A proline in a loop of the target, a Rieske domain-containing protein from Euteleosteomorpha, is the landmark of this site. Its nonpolar ring sits near valine and leucine side chains, beside strands bearing tyrosines and positively charged residues. The binder is a helical minibinder of 65 residues. All structures and binding changes described here are computed predictions, and none has been measured.

Target sequence: MSSEEEHSQTSSSSPPSSSRPPVSHFIGKKDDIVKAGRMTTMVNGCRDILVLYHQGQLHAMDMRCYHSGGALQYGDIEELNGRLCIVCPWHKYKITLAEGEGLYQAVDDPTAKPLRKYWRSKGVRQRIHNVTEVNGNVYVTLNDSNEAIESDVYQTERYRTGLLKAQPKPTPKK

Starting binder: QSEEERRRRFREAMRLFVRALRAQGRRELLMQLEPPLEDYLRWRGFSDDELERYEPLIRRFVAQQ

Computed backbone of the complex, before any changes:
């Protein structure tokens, strides 16, 4: 008998093979993104991203802040220390749009009067993804380098659906 | 010095930093407290190993502010 068997043999489903080359993912029409100013979506079935338009430029990054997973789509965009940043509404963590660096203000003497403040960077903490536009269509190529980055833990299905579901309420925008 | 004494000094340093910032009325700096607090603790002479070991203590302290 060379007939097909009807045995139900289930193998555990797993993510696609890791040898797949990076791919460009369609996000939407540029005009729609520009009208909205920003949008969030899930790419590759596994990663939530933020796409935003500011001053003629498209940017893409991990949606949830590297610090504690705050929703960056509610953050203000500010120029800080000459660098364009998104500011997480939860704890005011400042993430550079171009590099994904975590900026913060440090002090040298907390008792000084007046207080002196300095800008410092934690280095890259938030993944920045590549954005392209072709004929009014916007695409994202994930920056999925092997090196772990702090934002990674907050973009997983485990975080989305699992043990970290209890989130602080978003701080109202001022 | 004992681990308990070292941890007590670590907490005291954190409290002094926050008290000084509050006395200056700089509440906006308390919103992103953890990175400058860690810089200050290093300046006070705590090692990176100690900051890593005491990370849960730092997080609880920051959350209480």
């Amino acid at each position: 008998m060379s007939s097909e068997e009807e045995h139900s043999q289930t193998s555990s489903s797993s993510p696609p093979s890791s040898s797949r080359p990076p791919v460009s993912h369609f996000i939407g029409k540029k005009d729609d993104i520009v009208k909205a100013g920003r949008m969030t979506t899930m790419v590759n079935g596994c990663r939530d991203i933020l796409v935003l338009y500011h001053q003629g430029q498209l940017h893409a990054m991990d949606m949830r802040c590297y610090h504690s997973g705050g929703a960056l789509q509610y953050g203000d965009i500010e120029e800080l220390n000459g660098r364009l940043c998104i500011v997480c509404p939860w704890h005011k963590y400042k993430i550079t749009l171009a590099e994904g660096e975590g900026l913060y203000q440090a002090v040298d003497d907390p008792t000084a009067k007046p207080l002196r403040k300095y800008w410092r960077s934690k280095g890259v903490r938030q993944r920045i993804h590549n954005v392209t536009e072709v004929n009014g269509n916007v695409y994202v190529t994930l920056n999925d380098s092997n090196e772990a980055i702090e934002s990674d833990v907050y973009q997983t299905e485990r975080y989305r659906t699992g043990l970290l579901k209890a989130q602080p309420k978003p701080t109202p925008k001022k | 010095q004992s681990e308990e004494e070292r941890r007590r000094r670590f907490r005291e340093a954190m409290r002094l930093f926050v008290r000084a910032l509050r006395a200056q009325g700089r509440r906006e700096l308390l919103m992103q407290l953890e990175p400058p607090l860690e810089d200050y603790l290093r300046w006070r002479g705590f090692s990176d190993d100690e900051l890593e070991r005491y990370e849960p203590l730092i997080r609880r302290f920051v959350a209480q502010q």

The binder's first helix meets that proline, Pro110, along with the target's Val107 and Leu115, while its second and third helices reach the strands. Each mutant is built on the running best, initially the starting design, and compared with it. Edited residues always belong to the binder.

## Mutant 1: positions 38 and 40

Serine goes in place of Glu38, which grazes the target's Lys122, and methionine in place of Tyr40, which rests against its Pro110. The modelled interaction gets much weaker, and no reliable binding geometry emerges. Losing an aromatic ring against the proline is a plausible cause, but the two edits cannot be separated.

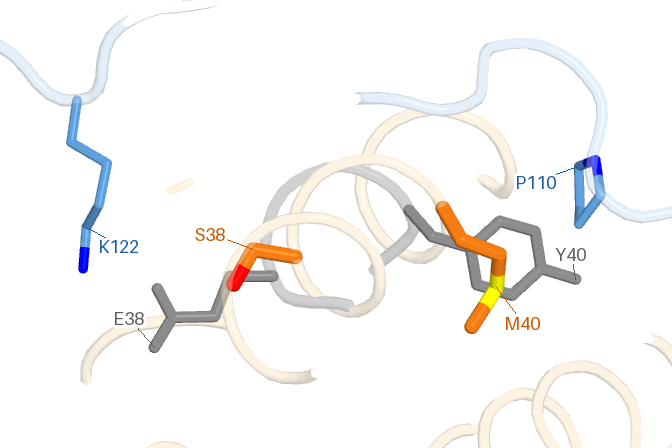
Methionine in place of Tyr40 and serine in place of Glu38 near the target's Pro110 and Lys122, with old side chains gray, new ones orange and target residues blue. These views use one predicted model apiece and draw its polar contacts as dashes; a bond that most other predictions lack is treated as absent in the text.

## Mutant 2: position 24

The edit is arginine in place of Gln24, a first-helix residue that hydrogen-bonds to the target's Ala112 backbone and touches its Leu115. Predicted binding is about the same, so glutamine stays. Arginine keeps both contacts and also bonds to the Pro110 backbone, suggesting that either long hydrogen-bond donor can serve.

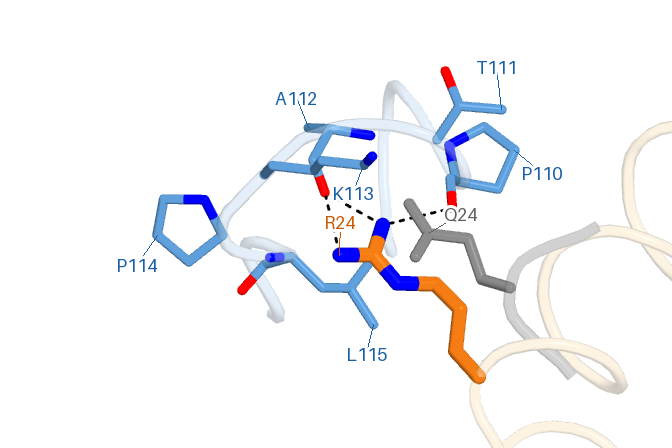
Arginine in place of Gln24, beside the target loop from Pro110 to Leu115.

## Mutant 3: position 39

Asp39, in the third helix, lies against the target's Tyr104, hydrogen-bonds to it and forms a salt bridge with its Arg120. With serine in its place, the design comes out ahead in the prediction and becomes the running best. Serine retains only a hydrogen bond to Arg120, and nearby binder prolines lose some packing, so the contacts do not explain the gain. A neutral hydroxyl may cost less to strip of water than a carboxylate.

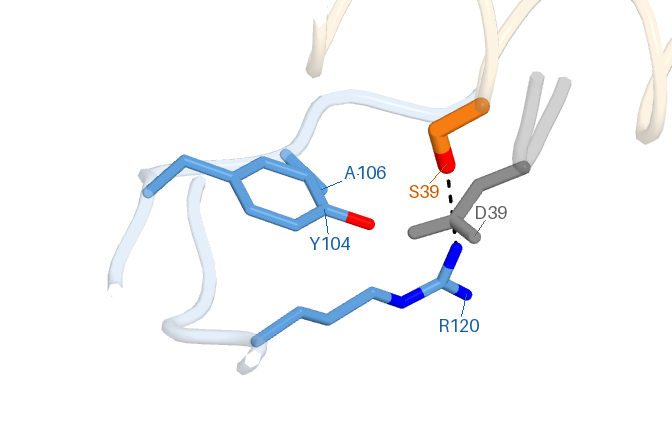
Serine in place of Asp39, with the target's Tyr104, Ala106 and Arg120.

## Mutant 4: positions 29 and 40

This mutant has tryptophan in place of Leu29, which contacts the target's Gln105 and Lys117, and valine in place of Tyr40, the partner of its Pro110. It is a far poorer predicted binder, and cannot be placed on the target with confidence. Tryptophan may be too bulky, valine too short, or both.

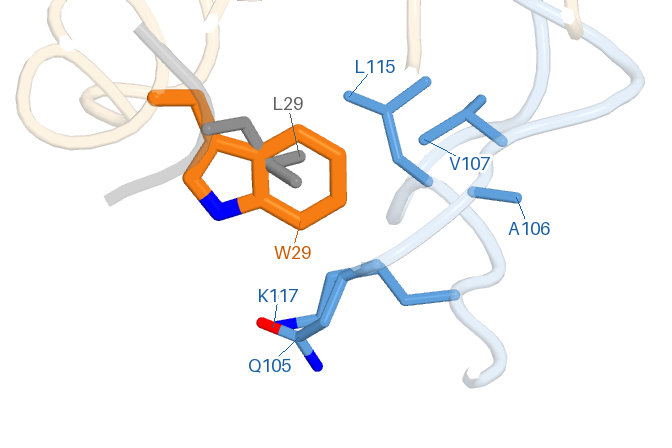
Tryptophan in place of Leu29, near the target's Gln105, Val107 and Lys117.

## Mutant 5: positions 34 and 49

Arginine goes in place of Glu34, which hydrogen-bonds to the target's His67, and glutamate in place of Asp49, which has no lasting target contact. The pair comes out behind in the prediction. Arginine only brushes the target's Tyr93, Glu49 stays clear, and the binder's Gln24 and Gln32 lose bonds to the target backbone. Added positive charge may be unwelcome near the target's lysines, though neither edit is tested alone.

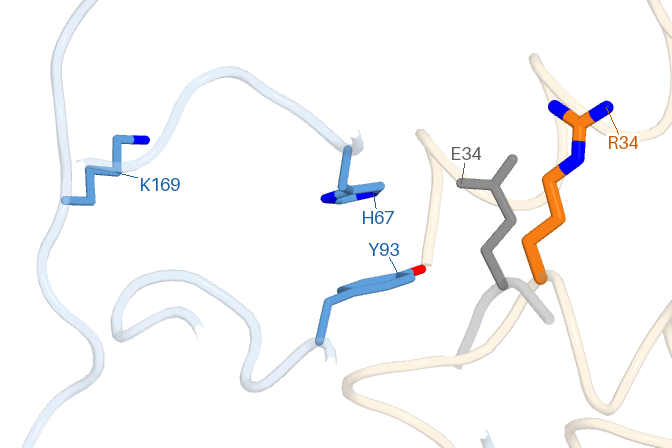
Arginine in place of Glu34, with the target's His67, Tyr93 and Lys169.

## Mutant 6: position 52

Next comes lysine in place of Glu52, a fourth-helix residue with no steady partner on the target. The modelled interaction is essentially unchanged, and the edit is dropped. Lysine finds no partner either, which probably explains why reversing this charge matters so little.

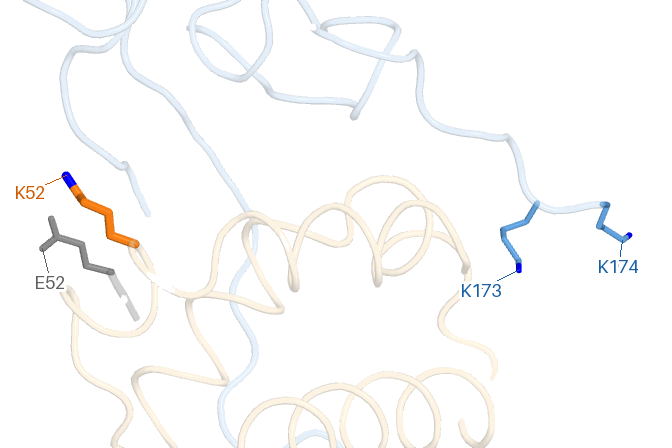
Lysine in place of Glu52, shown with the target's Lys173 and Lys174.

## Mutant 7: position 29

Methionine in place of Leu29 alters the second-helix side chain lying against the target's Gln105 and Lys117. The prediction puts the two designs level, and leucine remains. Methionine trades Gln105 for the target's Ala106 and Val107, while the binder's Glu34 loses its bond to His67. One medium-sized nonpolar side chain seems to fill this space as well as the other.

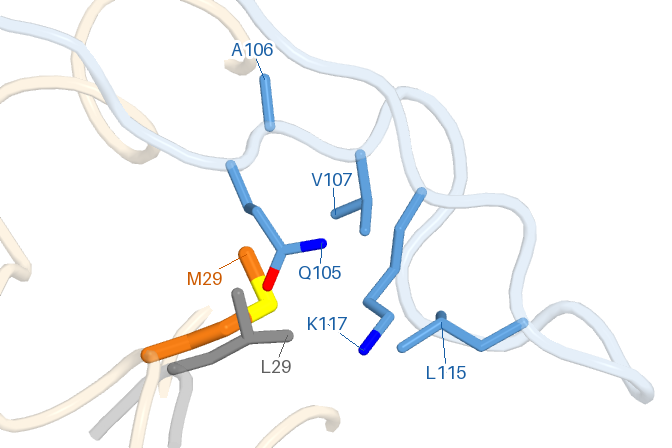
Methionine in place of Leu29, with the target's Gln105, Ala106, Val107 and Lys117.

## Mutant 8: position 26

Arg26, in the loop after the first helix, touches the target's Leu115 and Lys117, bringing two positive charges close together. Glutamine in place of Arg26 gives a better predicted binder and a new running best. Glutamine keeps the Leu115 contact and hydrogen-bonds to Lys117. Turning repulsion into attraction probably outweighs the loss of the binder's Glu28 salt bridge to that lysine and of its Ser39 bond to Arg120.

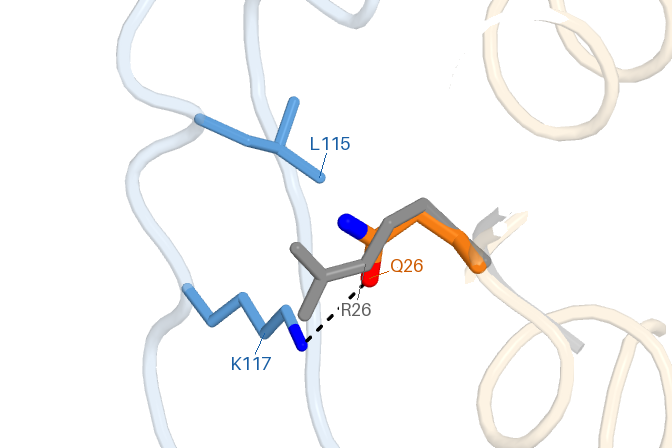
Glutamine in place of Arg26, beside the target's Leu115 and Lys117.

## Mutant 9: positions 21 and 59

The edits are methionine in place of Leu21, now only skimming the target's Pro110 and Leu115, and glutamate in place of Arg59, which grazes its His67 and Ser68. The modelled interaction gets stronger, and both edits join the running best. Methionine settles against the target's Val107, Pro110 and Leu115, while Glu59 makes no steady contact. Better filling of that nonpolar patch is a likely reason, although this mutant cannot apportion the credit.

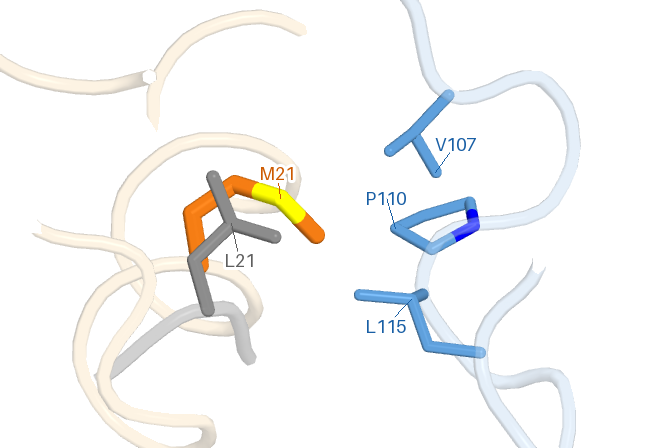
Methionine in place of Leu21, with the target's Val107, Pro110 and Leu115.

## Mutant 10: position 26

Here arginine returns in place of Gln26, which touches the target's Leu115 and hydrogen-bonds to its Lys117. The mutant falls far behind in the prediction. Like charges meet again, and the binder's Met21 loses contact with the target's Val107. The binder's Glu28 regains its salt bridge to Lys117, but that apparently cannot offset the repulsion.

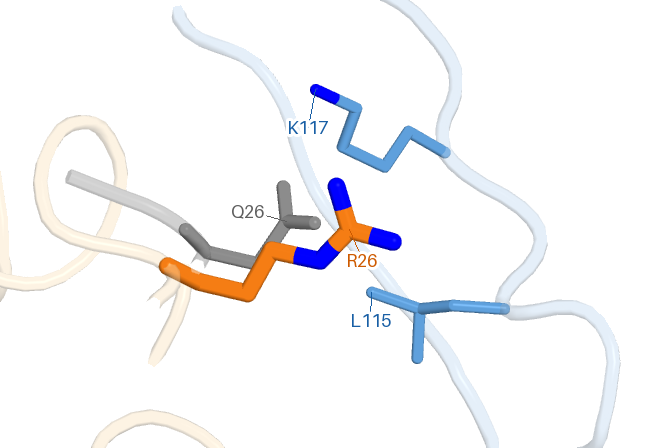
Arginine in place of Gln26, beside the target's Leu115 and Lys117.

## Mutant 11: position 40

The sole edit is glutamine in place of Tyr40, the third-helix ring resting on the target's Pro110. Predicted binding weakens sharply. The binder shifts on the target, leaving glutamine in faint contact with the target's His67. Aromatic rings stack well against proline, and this one probably anchors the binder, which would also fit the results with methionine and valine here.

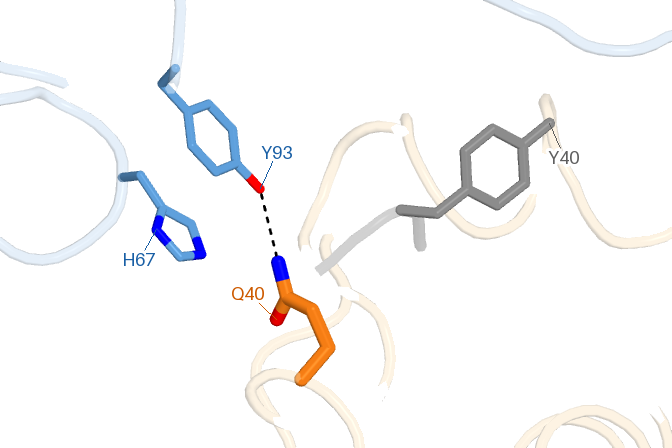
Glutamine in place of Tyr40 near the target's His67 and Tyr93, with the old binder superimposed on the new pose.

## Mutant 12: position 21

Leucine in place of Met21 changes the side chain spanning the target's Val107, Pro110 and Leu115, with the binder's Glu59 retained. The result is a poorer predicted binder. Leucine misses Val107 and only just reaches the other two. Methionine therefore contributes in its own right, probably because its longer, unbranched chain extends across the patch.

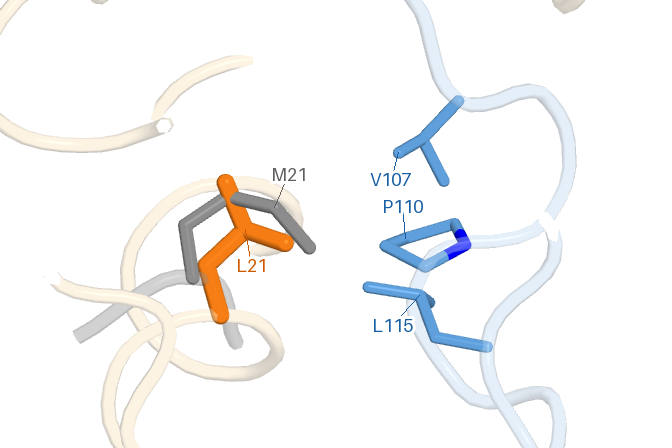
Leucine in place of Met21, with the target's Val107, Pro110 and Leu115.

## Mutant 13: position 24

In the running best, Gln24 hydrogen-bonds to the target's Pro110 backbone and touches its Leu115. With phenylalanine in place of Gln24, the modelled interaction gets weaker. The ring leans on the target's Lys113 instead and cannot donate a hydrogen bond. Since arginine was tolerated, the position appears to need a donor for the loop backbone.

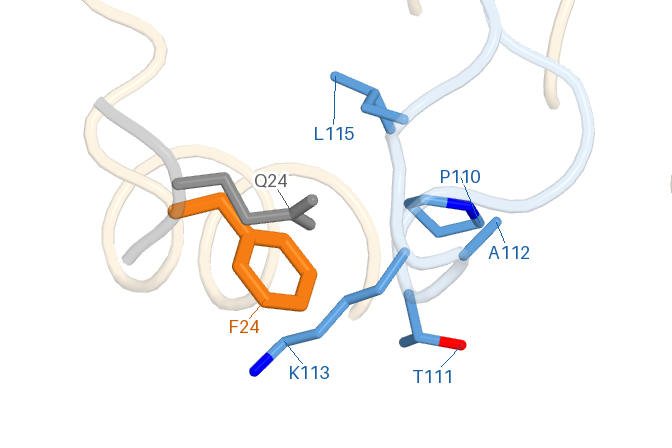
Phenylalanine in place of Gln24, with the target's Pro110, Lys113 and Leu115.

## Mutant 14: position 36

This mutant carries asparagine in place of Pro36, a third-helix residue nestled against the target's Tyr104. It comes out behind in the prediction. Asparagine bonds to the backbone of the target's Gln105 and Val107 and touches Ala106, but the binder's Met21, Gln24 and Met31 each lose a packing contact. The new hydrogen bonds apparently do not repay the lost fit against tyrosine and the disturbance elsewhere.

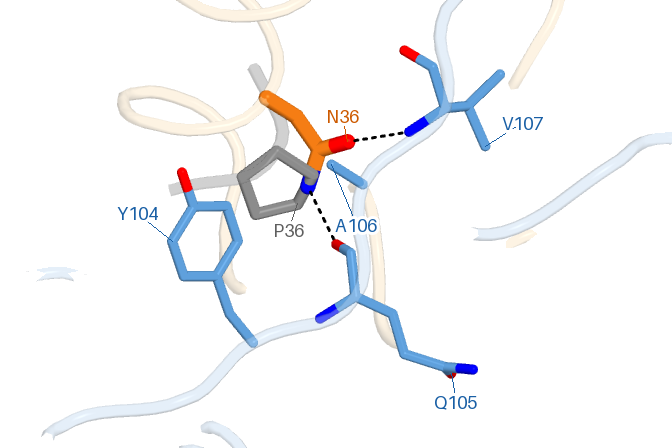
Asparagine in place of Pro36, beside the target's Tyr104 through Val107.

## Mutant 15: positions 17 and 28

Leucine goes in place of Phe17, which covers the target's Val107 and Pro110, and aspartate in place of Glu28, now without a steady partner. The modelled interaction becomes much weaker. Leucine keeps only Val107, Asp28 stays clear of the target, and the binder's Met21 loses its hold on the nonpolar patch. The missing ring is the likelier cause, though the edits come together.

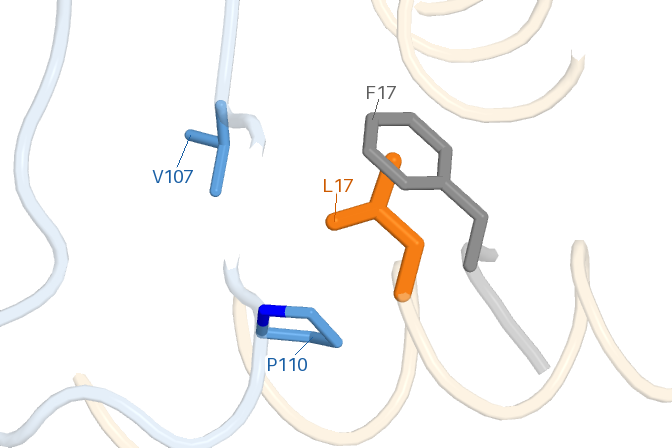
Leucine in place of Phe17, with the target's Val107 and Pro110.

## Mutant 16: position 32

Gln32, in a binder loop, touches the target's Lys92, Tyr93 and Tyr104 and hydrogen-bonds to its Lys94 and Leu103 backbone. Asparagine in place of Gln32 makes no appreciable difference to predicted binding and is not kept. The shorter amide still meets Lys92 and Tyr93 and bonds to the target's His91 backbone, which may compensate for its reduced reach.

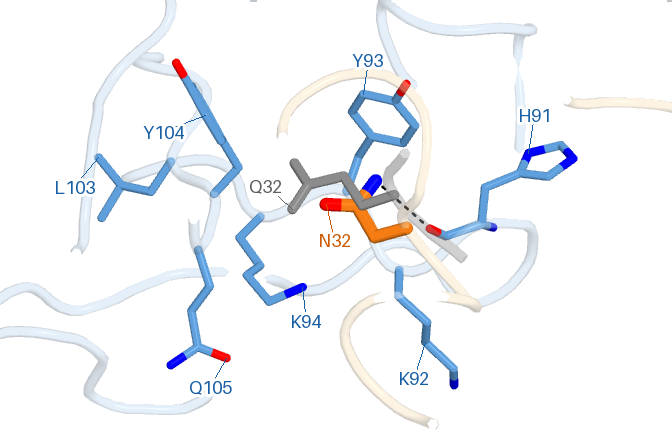
Asparagine in place of Gln32, with the target's His91 through Lys94, Leu103 and Tyr104.

## Mutant 17: position 17

The edit is glutamate in place of Phe17, the first-helix ring against the target's Val107 and Pro110. This is a far poorer predicted binder, with no dependable placement on the target. A carboxylate is costly to bury against nonpolar groups, and it probably cannot replace the broad face of the ring.

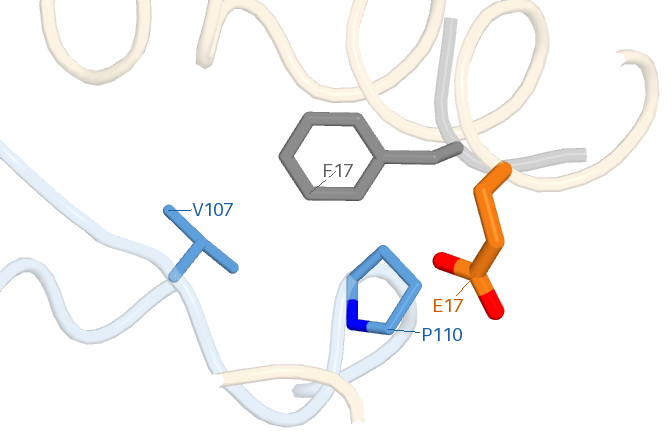
Glutamate in place of Phe17 near the target's Val107 and Pro110, with the mutant superimposed on the earlier design's pose.

## Mutant 18: positions 32 and 65

Leucine in place of Gln32, which bonds to the target's Lys94 and Leu103, accompanies tyrosine in place of Gln65, the last residue, which has no lasting contact. Together they come out behind in the prediction. Leucine touches only the target's Tyr93, and Tyr65 remains unengaged. Losing the amide's hydrogen bonds would fit the tolerance for asparagine, but that edit is not isolated.

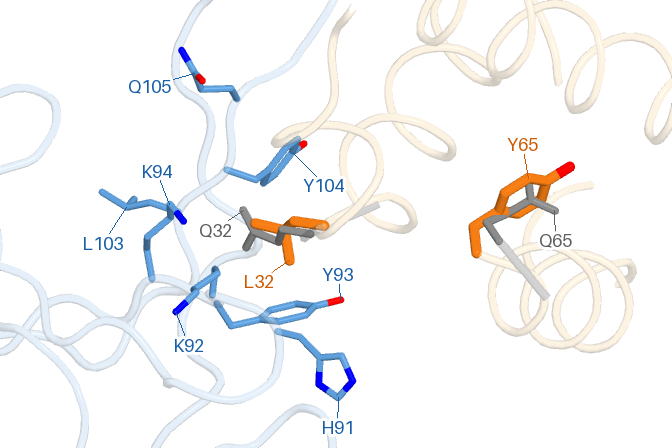
Leucine in place of Gln32 and tyrosine in place of Gln65, shown with the target's Tyr93, Lys94 and Leu103.

## Mutant 19: positions 29 and 43

Glutamine goes in place of Leu29, now just brushing the target's Gln105 and Val107, and arginine in place of Trp43, which lies along its Asp108 and Asp109. The modelled interaction gets weaker. Glutamine contacts Val107, and arginine forms a salt bridge with Asp108 but leaves Asp109. An exposed ion pair may be worth less than tryptophan's broad surface, or glutamine may be too polar for its spot.

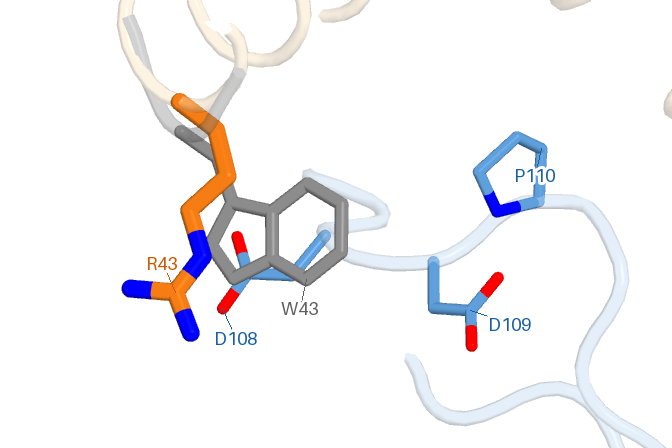
Arginine in place of Trp43, with the target's Asp108, Asp109 and Pro110.

## The resulting design

The overall best is mutant 9, with methionine in place of Leu21, glutamine in place of Arg26, serine in place of Asp39 and glutamate in place of Arg59. It is a far better predicted binder than the starting design, and its interface is modelled with confidence.

Final binder: QSEEERRRRFREAMRLFVRAMRAQGQRELLMQLEPPLESYLRWRGFSDDELERYEPLIERFVAQQ

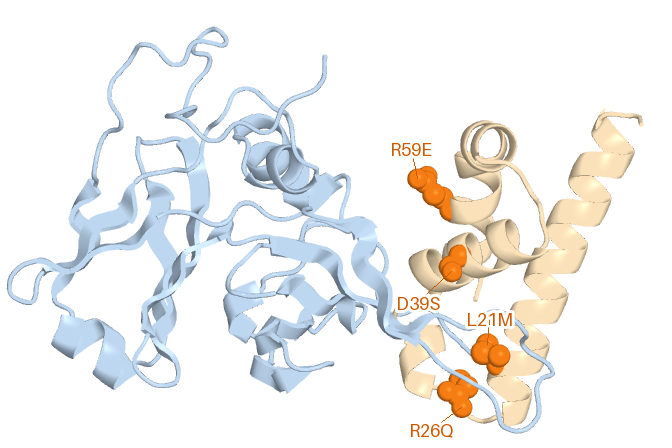
The whole final complex, with the target pale blue, the binder pale orange and side chains that differ from the start as orange spheres.

The predictions favor enclosing the target's Pro110 and neighboring Val107 and Leu115 with aromatic rings at binder positions 17 and 40 and methionine at 21. They also favor a long hydrogen-bond donor at 24 for the loop backbone and a neutral glutamine at 26 for the target's Lys117.

Along the target's strands, the preferred binder has an amide at 32, proline at 36 against Tyr104, and serine rather than aspartate at 39 near Arg120. Leucine or methionine serves at 29. Tryptophan at 43 and glutamate at 59 are retained without individual tests.

The changes to avoid, according to the predictions, are arginine beside the target's Lys117, removal of either aromatic ring from its Pro110, and trading close packing for polar contacts that look attractive but unsettle the surrounding fit.